# Nanobody design review: DUF4325 domain-containing protein

The target is a DUF4325 domain-containing protein.

Target sequence: MKNIEISVAKDFSPAPGGRFKSQGDHSGEEFRDDILRPKLDIAIRENITLICNLDGCLGYPSSFLDESFGQLGREMKKKGIDILKYMTFISKDEPSLVENIQHYIRDN

Starting nanobody, numbered sequentially along the chain: DVQLQESGGGLVQAGGSLRLSCAASGSILSLDAIGWWRQAPGKEREFVARISKSGKIKLADSVKGRFTISIDSAENTLALQMNRLKPEDTAVYYCFAIGDDAYWGQGTQVTVSS

Computed backbone of the complex, before any changes:
């Protein structure tokens, strides 16, 4: 099976919001539950890579990143799974964003 | 929390210019992005312009070639230079910032008369 690619801007929203669905549209919780987790589950099951394209958004609140990538990383770590084995990132516009996301996933 | 305060709105004739400013309570350079949205009466908010942390600028198609966005790091302010204004540019203009969350200012009214 070919690797999976998602675009946050095209597949979710070009304007990521805050942490929780209760706070407004396009939250980290919504992205995690509706887009990220389902695609990651496929990538793990098929032993392939989920490629996350981060370009095209207006910006990323750190609470969004922590609630989506960070919380999913913490959840899967409890199951003995390092999600970074199954994910890579594209961020040409903001290269430092990749390091920030990896930090949230590692639960630091 | 980031607090944002807009200024520079007012009444201007079509074809004229106006310069909006946004003062931020924390360092603008530490934000992931800062920019402008606007809302005309009875319409949804629409994106206008923003500068990313790396200095990359995005403008809405409707304002390209007429509006310029910039940061004055010495004054810690964001500016929007609006040239060749049209009646359809009439709106409340909101400063917005992306940091730990998304933050909005109170808005400043821009009215373009024919």
């Amino acid at each position: 099976m070919k690797n999976i690619e998602i675009s946050v801007a095209k597949d979710f929203s070009p304007a990521p919001g805050g942490r929780f669905k209760s706070q407004g549209d396009h939250s980290g919780e919504e992205f995690r539950d509706d887009i990220l987790r389902p695609k990651l589950d496929i990538a793990i099951r098929e032993n392939i890579t989920l490629i996350c394209n981060l370009d095209g958004c207006l910006g990323y609140p750190s609470s969004f990143l922590d609630e989506s990538f960070g919380q999913l990383g913490r959840e899967m770590k409890k199951k003995g799974i390092d999600i970074l084995k199954y994910m890579t990132f594209i961020s040409k516009d903001e290269p430092s964003l990749v390091e920030n996301i990896q930090h949230y996933i590692r639960d630091n | 929390d980031v607090q944002l305060q807009e200024s520079g709105g007012g009444l201007v004739q079509a074809g004229g210019s106006l310069r909006l400013s946004c003062a931020a309570s924390g360092s603008i350079l530490s934000l992931d992005a800062i920019g402008w949205w606007r809302q005309a009466p009875g319409k949804e908010r629409e994106f206008v312009a923003r500068i990313s942390k790396s200095g990359k600028i995005k403008l809405a198609d409707s304002v390209k070639g007429r509006f310029t966005i910039s940061i004055d790091s010495a004054e810690n302010t964001l500016a929007l230079q609006m040239n060749r204004l049209k009646p359809e540019d009439t709106a409340v203009y909101y400063c917005f910032a992306i940091g730990d969350d998304a933050y909005w200012g109170q808005g400043t009214q821009v009215t373009v008369s024919s």

All structures and binding outcomes described here are computed predictions, not measurements.

## CDR3 and its neighbouring loops

The first design, K56H+D101M, underperforms the starting nanobody in silico. In CDR2, binder Lys56 rests against target Asp93, which histidine hardly reaches. In CDR3, binder Asp101 grazes target Gly18, Gln23, Pro61 and Ser63, while methionine stays near only Pro61 and Ser63. Both substitutions thin the contact, and either could be responsible.

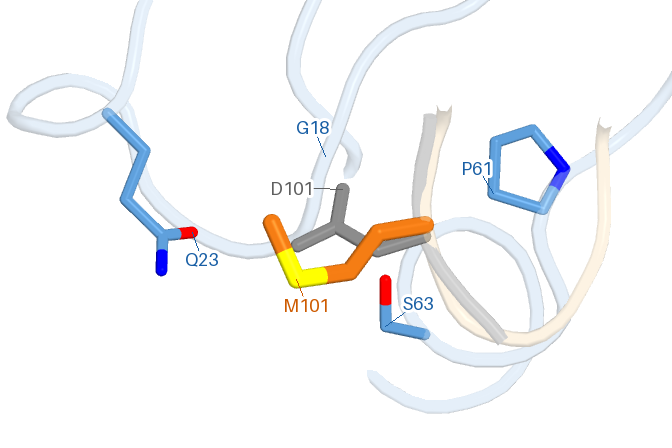
D101M beside target Gly18, Gln23, Pro61 and Ser63, with the old side chain in gray, the new one in orange and target residues in blue. Only one of the repeated predictions is pictured each time, with dashes for its possible hydrogen bonds; the discussion ignores those that don't recur across predictions.

D32A+K58D performs about the same as the start and is not kept. Alanine in CDR1 gives up the hydrogen bond from binder Asp32 to the backbone of target Tyr60, and aspartate in CDR2 loses the faint contact of binder Lys58 with target Gly56 and Leu58. Gains elsewhere may compensate: binder Asp101 bonds to the backbone of target Gly18, and binder Trp104 meets target Leu58.

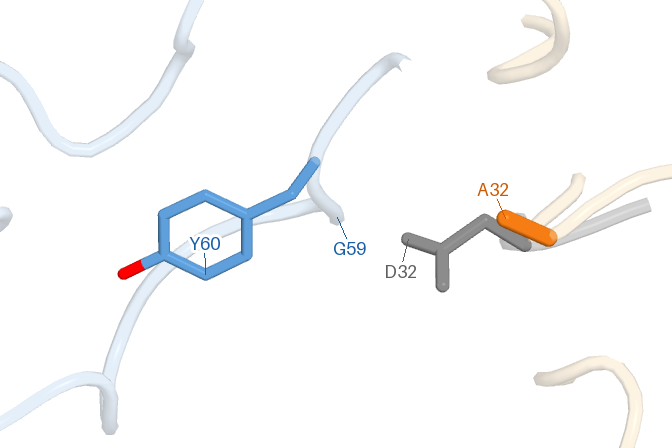
D32A near target Gly59 and Tyr60.

With D101Y alone, the nanobody underperforms the start by a wide margin. Binder Asp101 only skims the target around Gly18 and Ser63, yet with tyrosine the nanobody cannot be placed reliably. There may be too little room for a ring, though no contacts are available to confirm this.

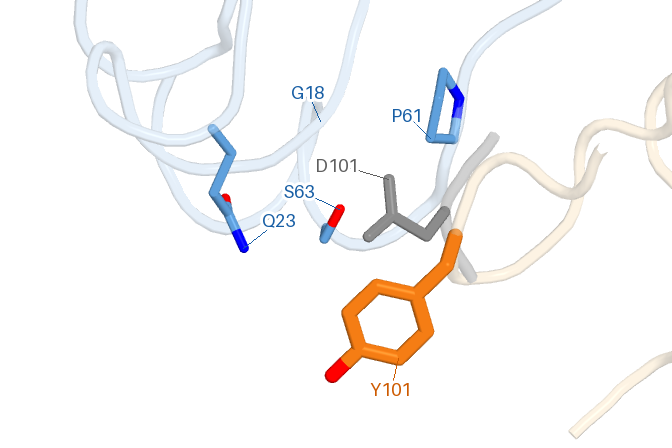
D101Y laid onto the earlier design's pose, with target Gly18, Gln23, Pro61 and Ser63.

S52Q+I98L also greatly underperforms the start. Binder Ser52 in CDR2 normally hydrogen bonds to target Glu94, and binder Ile98 in CDR3 lies across target Gly59, Tyr60 and Pro61. The variant yields no dependable complex. The longer glutamine or the shifted branch of leucine could spoil a close fit, but their effects cannot be separated.

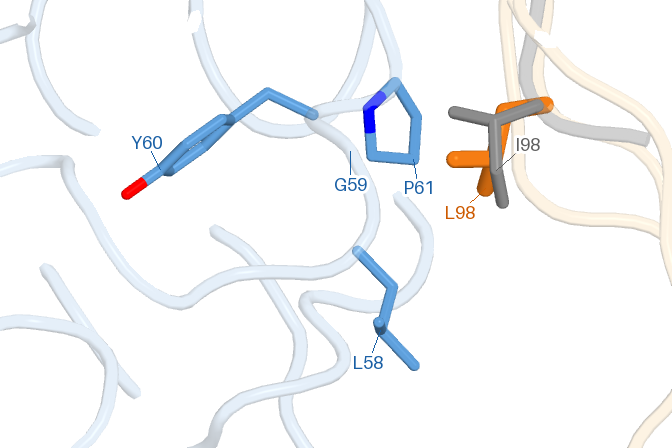
I98L with target Leu58, Gly59, Tyr60 and Pro61.

I98V+G99L outperforms the start in silico and becomes the best design so far. Binder Val98 covers the same target residues as isoleucine, and binder Leu99 keeps the backbone-to-backbone hydrogen bond that glycine makes with target Ser62, so the contacts do not explain the gain. Valine preserves branching close to the backbone, and replacing glycine may stiffen CDR3, but neither can be credited alone. Both are carried forward.

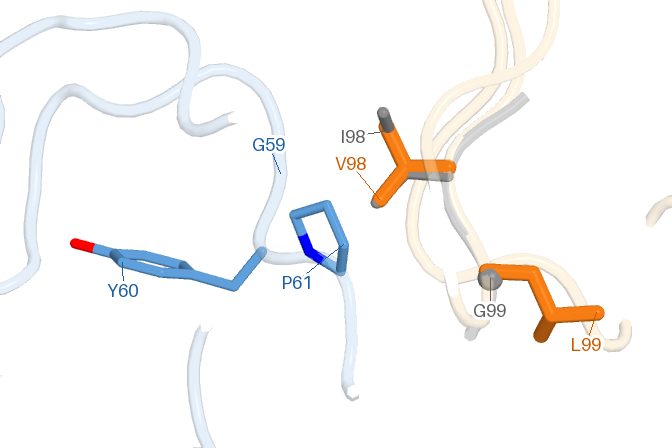
I98V+G99L alongside target Gly59, Tyr60 and Pro61.

## CDR2 opposite target Leu58 and Glu94

R50K comes out level with the best design so far and is not adopted. Binder Arg50 hydrogen bonds to the backbone of target Cys57 and Leu58 and also leans on Leu58; lysine keeps the bonds without the packing. Binder Asp32 loses its bond to target Tyr60, as do binder Ser52 and Ser54 to target Glu94. In apparent exchange, binder Lys58 forms a salt bridge with target Asp93, and binder Trp37 and Trp104 meet target Pro14 and Leu58, respectively.

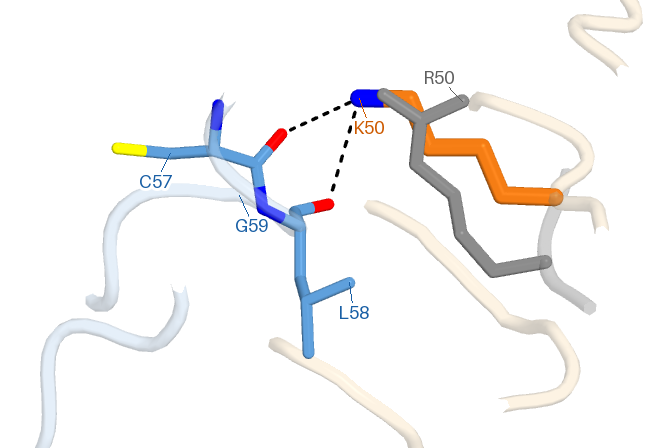
R50K facing target Cys57, Leu58 and Gly59.

Reversing the charge with R50D gives a design that heavily underperforms the best so far. Where binder Arg50 engages target Cys57 and Leu58, aspartate leaves no trustworthy binding arrangement. Its short, negative side chain cannot donate hydrogen bonds to backbone carbonyls, which is a likely cause.

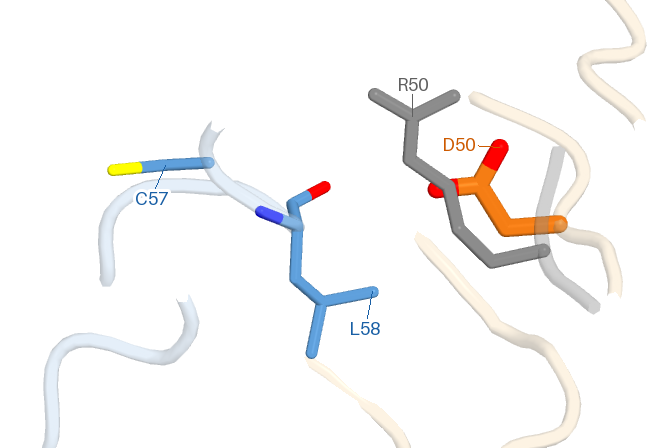
R50D near target Cys57 and Leu58.

S54G underperforms the best design so far in silico. Glycine removes the hydroxyl through which binder Ser54 bonds to target Glu94 and makes no lasting contact itself. Binder Ser52 also lets go of Glu94, binder Asp32 of target Tyr60, and binder Arg50 stops packing against target Leu58. A new salt bridge from binder Lys58 to target Asp93 seems insufficient to make up for this.

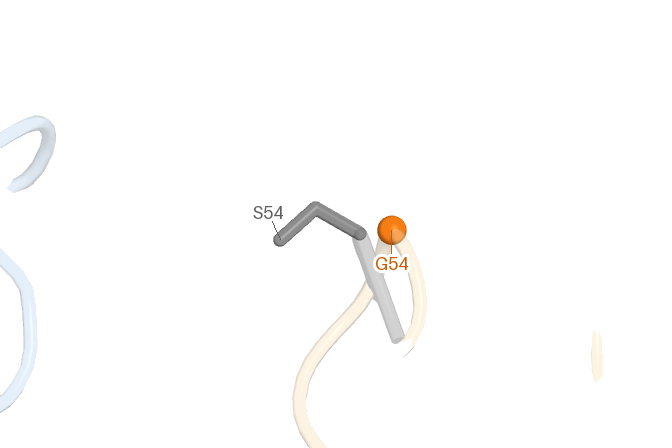
S54G, with the old binder laid onto the new pose and no target residue close enough to be drawn.

The R50M design underperforms the best so far by a large margin. Methionine retains the nonpolar contact with target Leu58 but loses arginine's hydrogen bonds to the target backbone. The bonds from binder Asp32, Ser52 and Ser54 disappear too. Because R50K loses those same outlying bonds at no clear cost, the important feature at binder position 50 is probably a positively charged hydrogen bond donor.

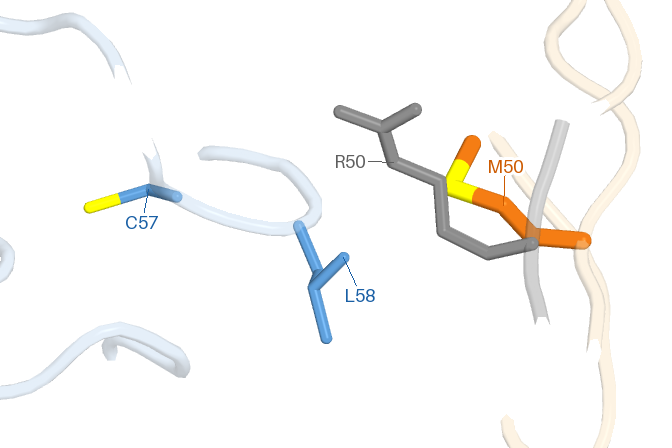
R50M beside target Cys57 and Leu58.

## Around the target's Gly56 to Ser63 segment

A33Y+D100S strongly underperforms the best design so far. Binder Ala33 in CDR1 only brushes target Leu58 and Gly59, whereas tyrosine presses against Gly59. Binder Ser100 preserves the hydrogen bonds to target Ser63, which come from the binder's main chain. Binder Arg50 gains a salt bridge with target Asp93 but loses its bond to target Cys57, while binder Asp32 and Lys58 release target Tyr60 and Leu58. The ring may displace its neighbours, although the loss of charge at position 100 could also matter.

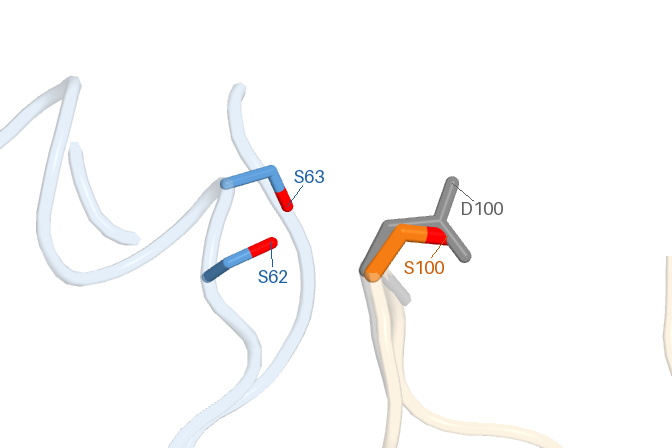
D100S next to target Ser62 and Ser63.

D32N makes no appreciable difference in silico, and the best design so far keeps its aspartate. Asparagine forms the same hydrogen bond to the backbone of target Tyr60, suggesting that this CDR1 contact does not require a negative charge.

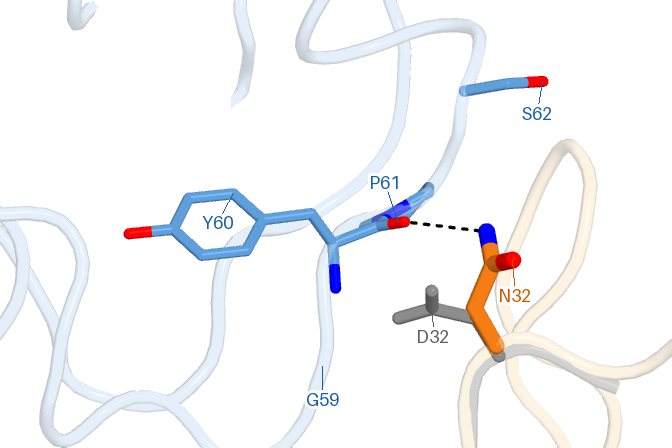
D32N with target Gly59, Tyr60, Pro61 and Ser62.

With K58M, the nanobody outperforms the best design so far, and the substitution joins I98V+G99L. Binder Lys58 already lies against target Leu58; methionine keeps that contact and extends it to target Gly56. A flexible, uncharged side chain plausibly suits this patch because it covers nonpolar surface without drawing a charge away from water.

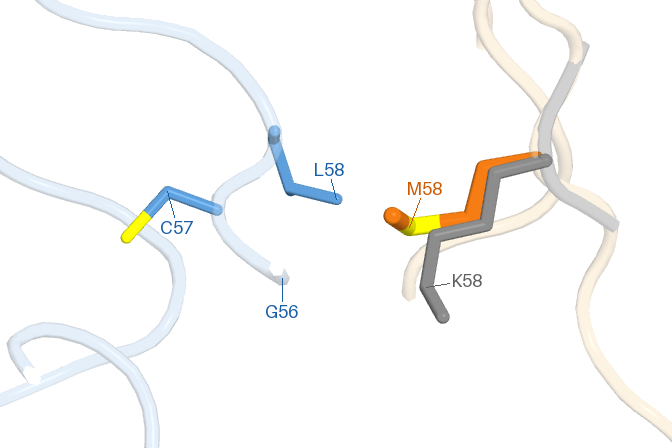
K58M beside target Gly56, Cys57 and Leu58.

D32K underperforms this new best design in silico. Like aspartate, lysine hydrogen bonds to the backbone of target Tyr60, so the local contact does not account for the decline. Farther away, binder Met58 comes off target Leu58 and binder Phe96 moves against it. The longer, positive side chain may alter how the nanobody sits.

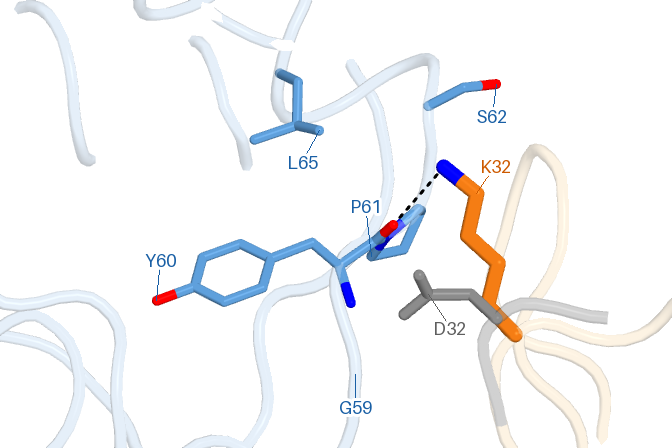
D32K among target Gly59, Tyr60, Pro61, Ser62 and Leu65.

## The CDR2 and CDR3 sides of the interface

R50L severely underperforms the best design so far. The bonds of binder Arg50 to target Cys57 and Leu58 give way to a complex too uncertain to interpret. Leucine, like methionine, has no side-chain donor, which supports the inference that hydrophobic contact is not enough here.

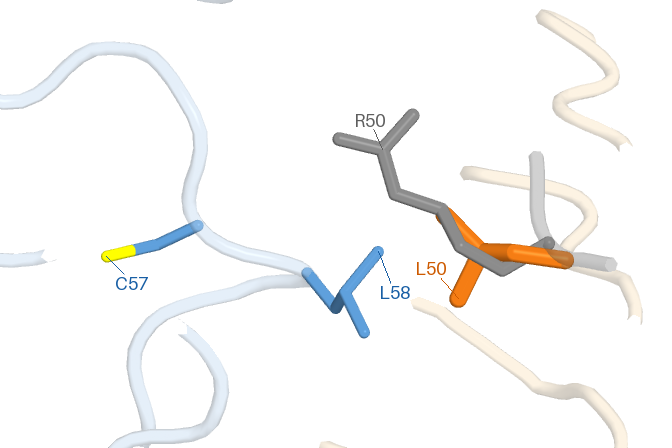
R50L facing target Cys57 and Leu58.

The pair M58W+D101V likewise underperforms the best so far by a wide margin. Binder Met58 fits against target Gly56 and Leu58, and binder Asp101 skirts target Gly18, Pro61 and Ser63, but the variant has no reliable placement. Tryptophan may be too bulky, or valine may be ill suited to a polar edge; this design cannot distinguish the two.

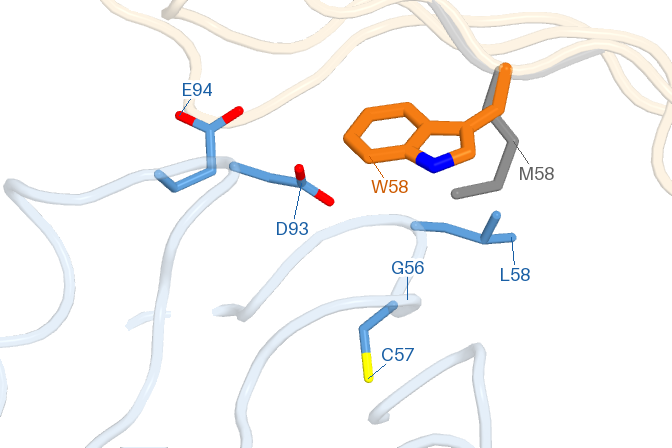
M58W laid onto the earlier design's pose, with target Gly56, Cys57, Leu58, Asp93 and Glu94.

R50K+L99I greatly underperforms the best design so far in silico. Both positions keep their contacts, binder Lys50 with target Cys57 and Leu58 and binder Ile99 with target Ser62. Elsewhere, binder Met58 shifts from target Leu58 to Asp93, and binder Asp32 and Ser54 lose their bonds to the backbone of target Tyr60 and Asp93. Binder Phe96 and Asp101 gain contacts with target Leu58 and Gly18. Since R50K alone is neutral, isoleucine is the natural suspect, but that earlier comparison lacks binder Met58, so the cause remains open.

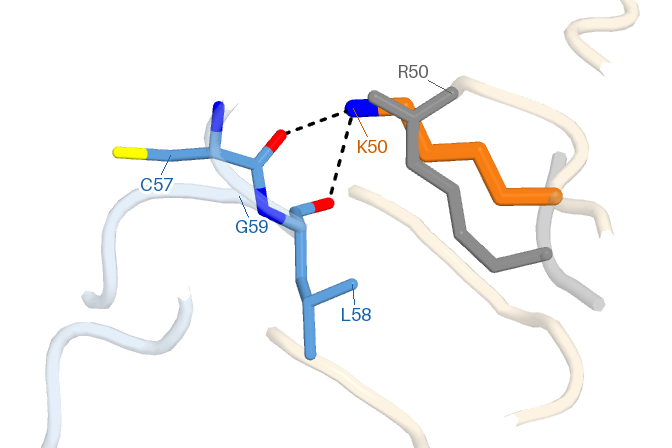
R50K, from R50K+L99I, with target Cys57, Leu58 and Gly59.

S54Y produces a design that underperforms the best so far by a large amount. Binder Ser54 hydrogen bonds to target Glu94 and the backbone of target Asp93. Tyrosine instead lies against Glu94 and bonds to target Ser96, while binder Asp32 loses its link to target Tyr60. Together with S54G, this suggests that the site needs a hydroxyl held close to the binder's backbone.

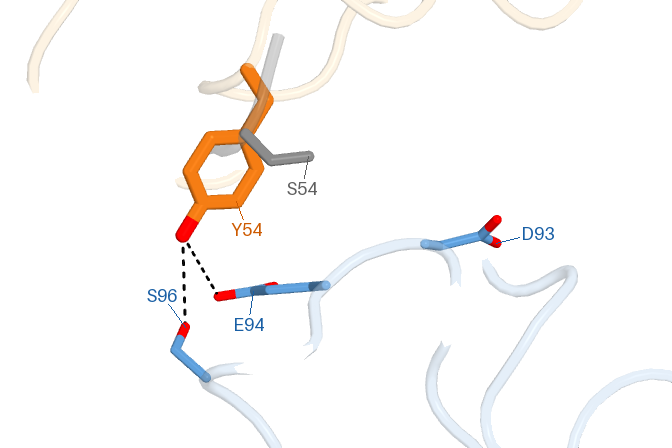
S54Y near target Asp93, Glu94 and Ser96.

## CDR3 beside the target's Pro16 loop

A102N outperforms the best design so far in silico and is carried forward. Binder Ala102 makes only glancing contact with target Pro61, whereas asparagine hydrogen bonds to the backbone of target Pro16. The amide probably helps by tying an underused CDR3 position to another target loop.

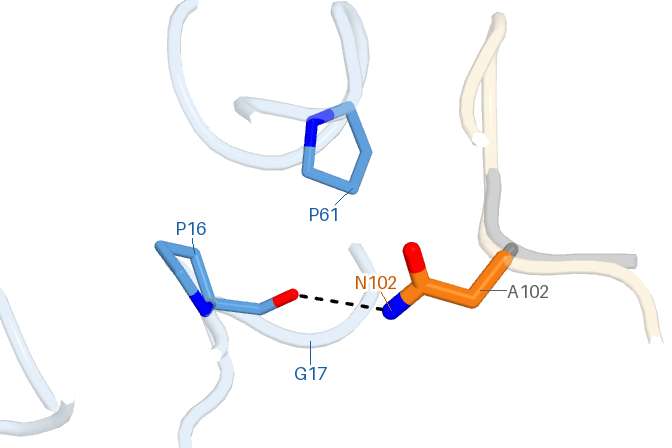
A102N with target Pro16, Gly17 and Pro61.

D101N performs on a par with that design and is not retained. At binder position 101, asparagine and aspartate both sit lightly against target Gly18, Pro61 and Ser63. The charge thus appears dispensable, while the designs carrying methionine, tyrosine or valine hint that small size and polarity matter.

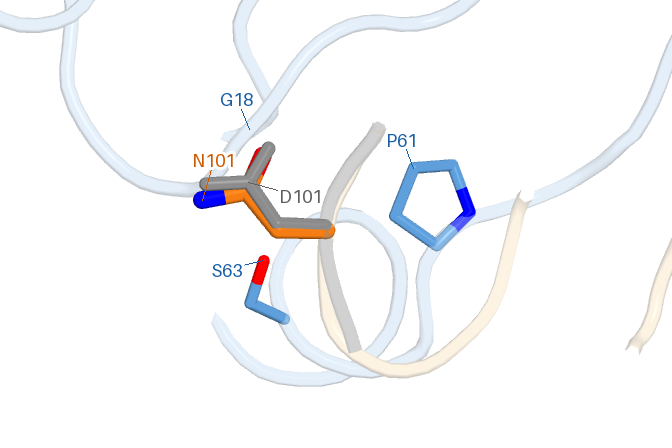
D101N beside target Gly18, Pro61 and Ser63.

## The interface as a whole

The best design overall is K58M+I98V+G99L+A102N. It far outperforms the starting nanobody in silico, and its interface is predicted with confidence.

Final sequence: DVQLQESGGGLVQAGGSLRLSCAASGSILSLDAIGWWRQAPGKEREFVARISKSGKIMLADSVKGRFTISIDSAENTLALQMNRLKPEDTAVYYCFAVLDDNYWGQGTQVTVSS

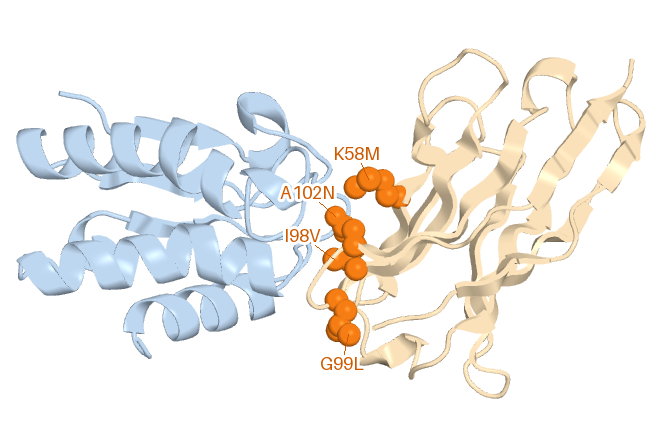
The whole final complex, with the target in pale blue, the binder in pale orange and the side chains that differ from the start as orange spheres.

The predictions favor a binder that surrounds target Leu58 with nonpolar surface and hydrogen bonds to the exposed backbone nearby. Binder framework residues Trp37 and Phe47 supply that surface together with Met58, which is preferred to lysine. Binder position 50 calls for a long, positive donor to the backbone of target Cys57 and Leu58: arginine serves, and lysine matches it as a single substitution. Small hydroxyl side chains at binder positions 52 and 54 suit target Glu94, with the evidence clearest for Ser54.

In CDR3, the predictions favor Val98 paired with Leu99, the valine covering target Gly59 to Pro61 while the main chain of binder residues 99 and 100 bonds to target Ser62 and Ser63. Binder Asn102 adds a link to target Pro16. Aspartate or asparagine fits at binder positions 32 and 101, and the bond from position 32 to target Tyr60 may be replaceable.

The substitutions to avoid, on these predictions, are acidic or hydrophobic residues at binder position 50, glycine or tyrosine at 54, lysine at 32 and tyrosine at 101. Binder Tyr33, Gln52, His56, Trp58, Leu98, Ile99, Ser100, Met101 and Val101 appear only in underperforming pairs, so they warrant caution although their individual effects are unknown.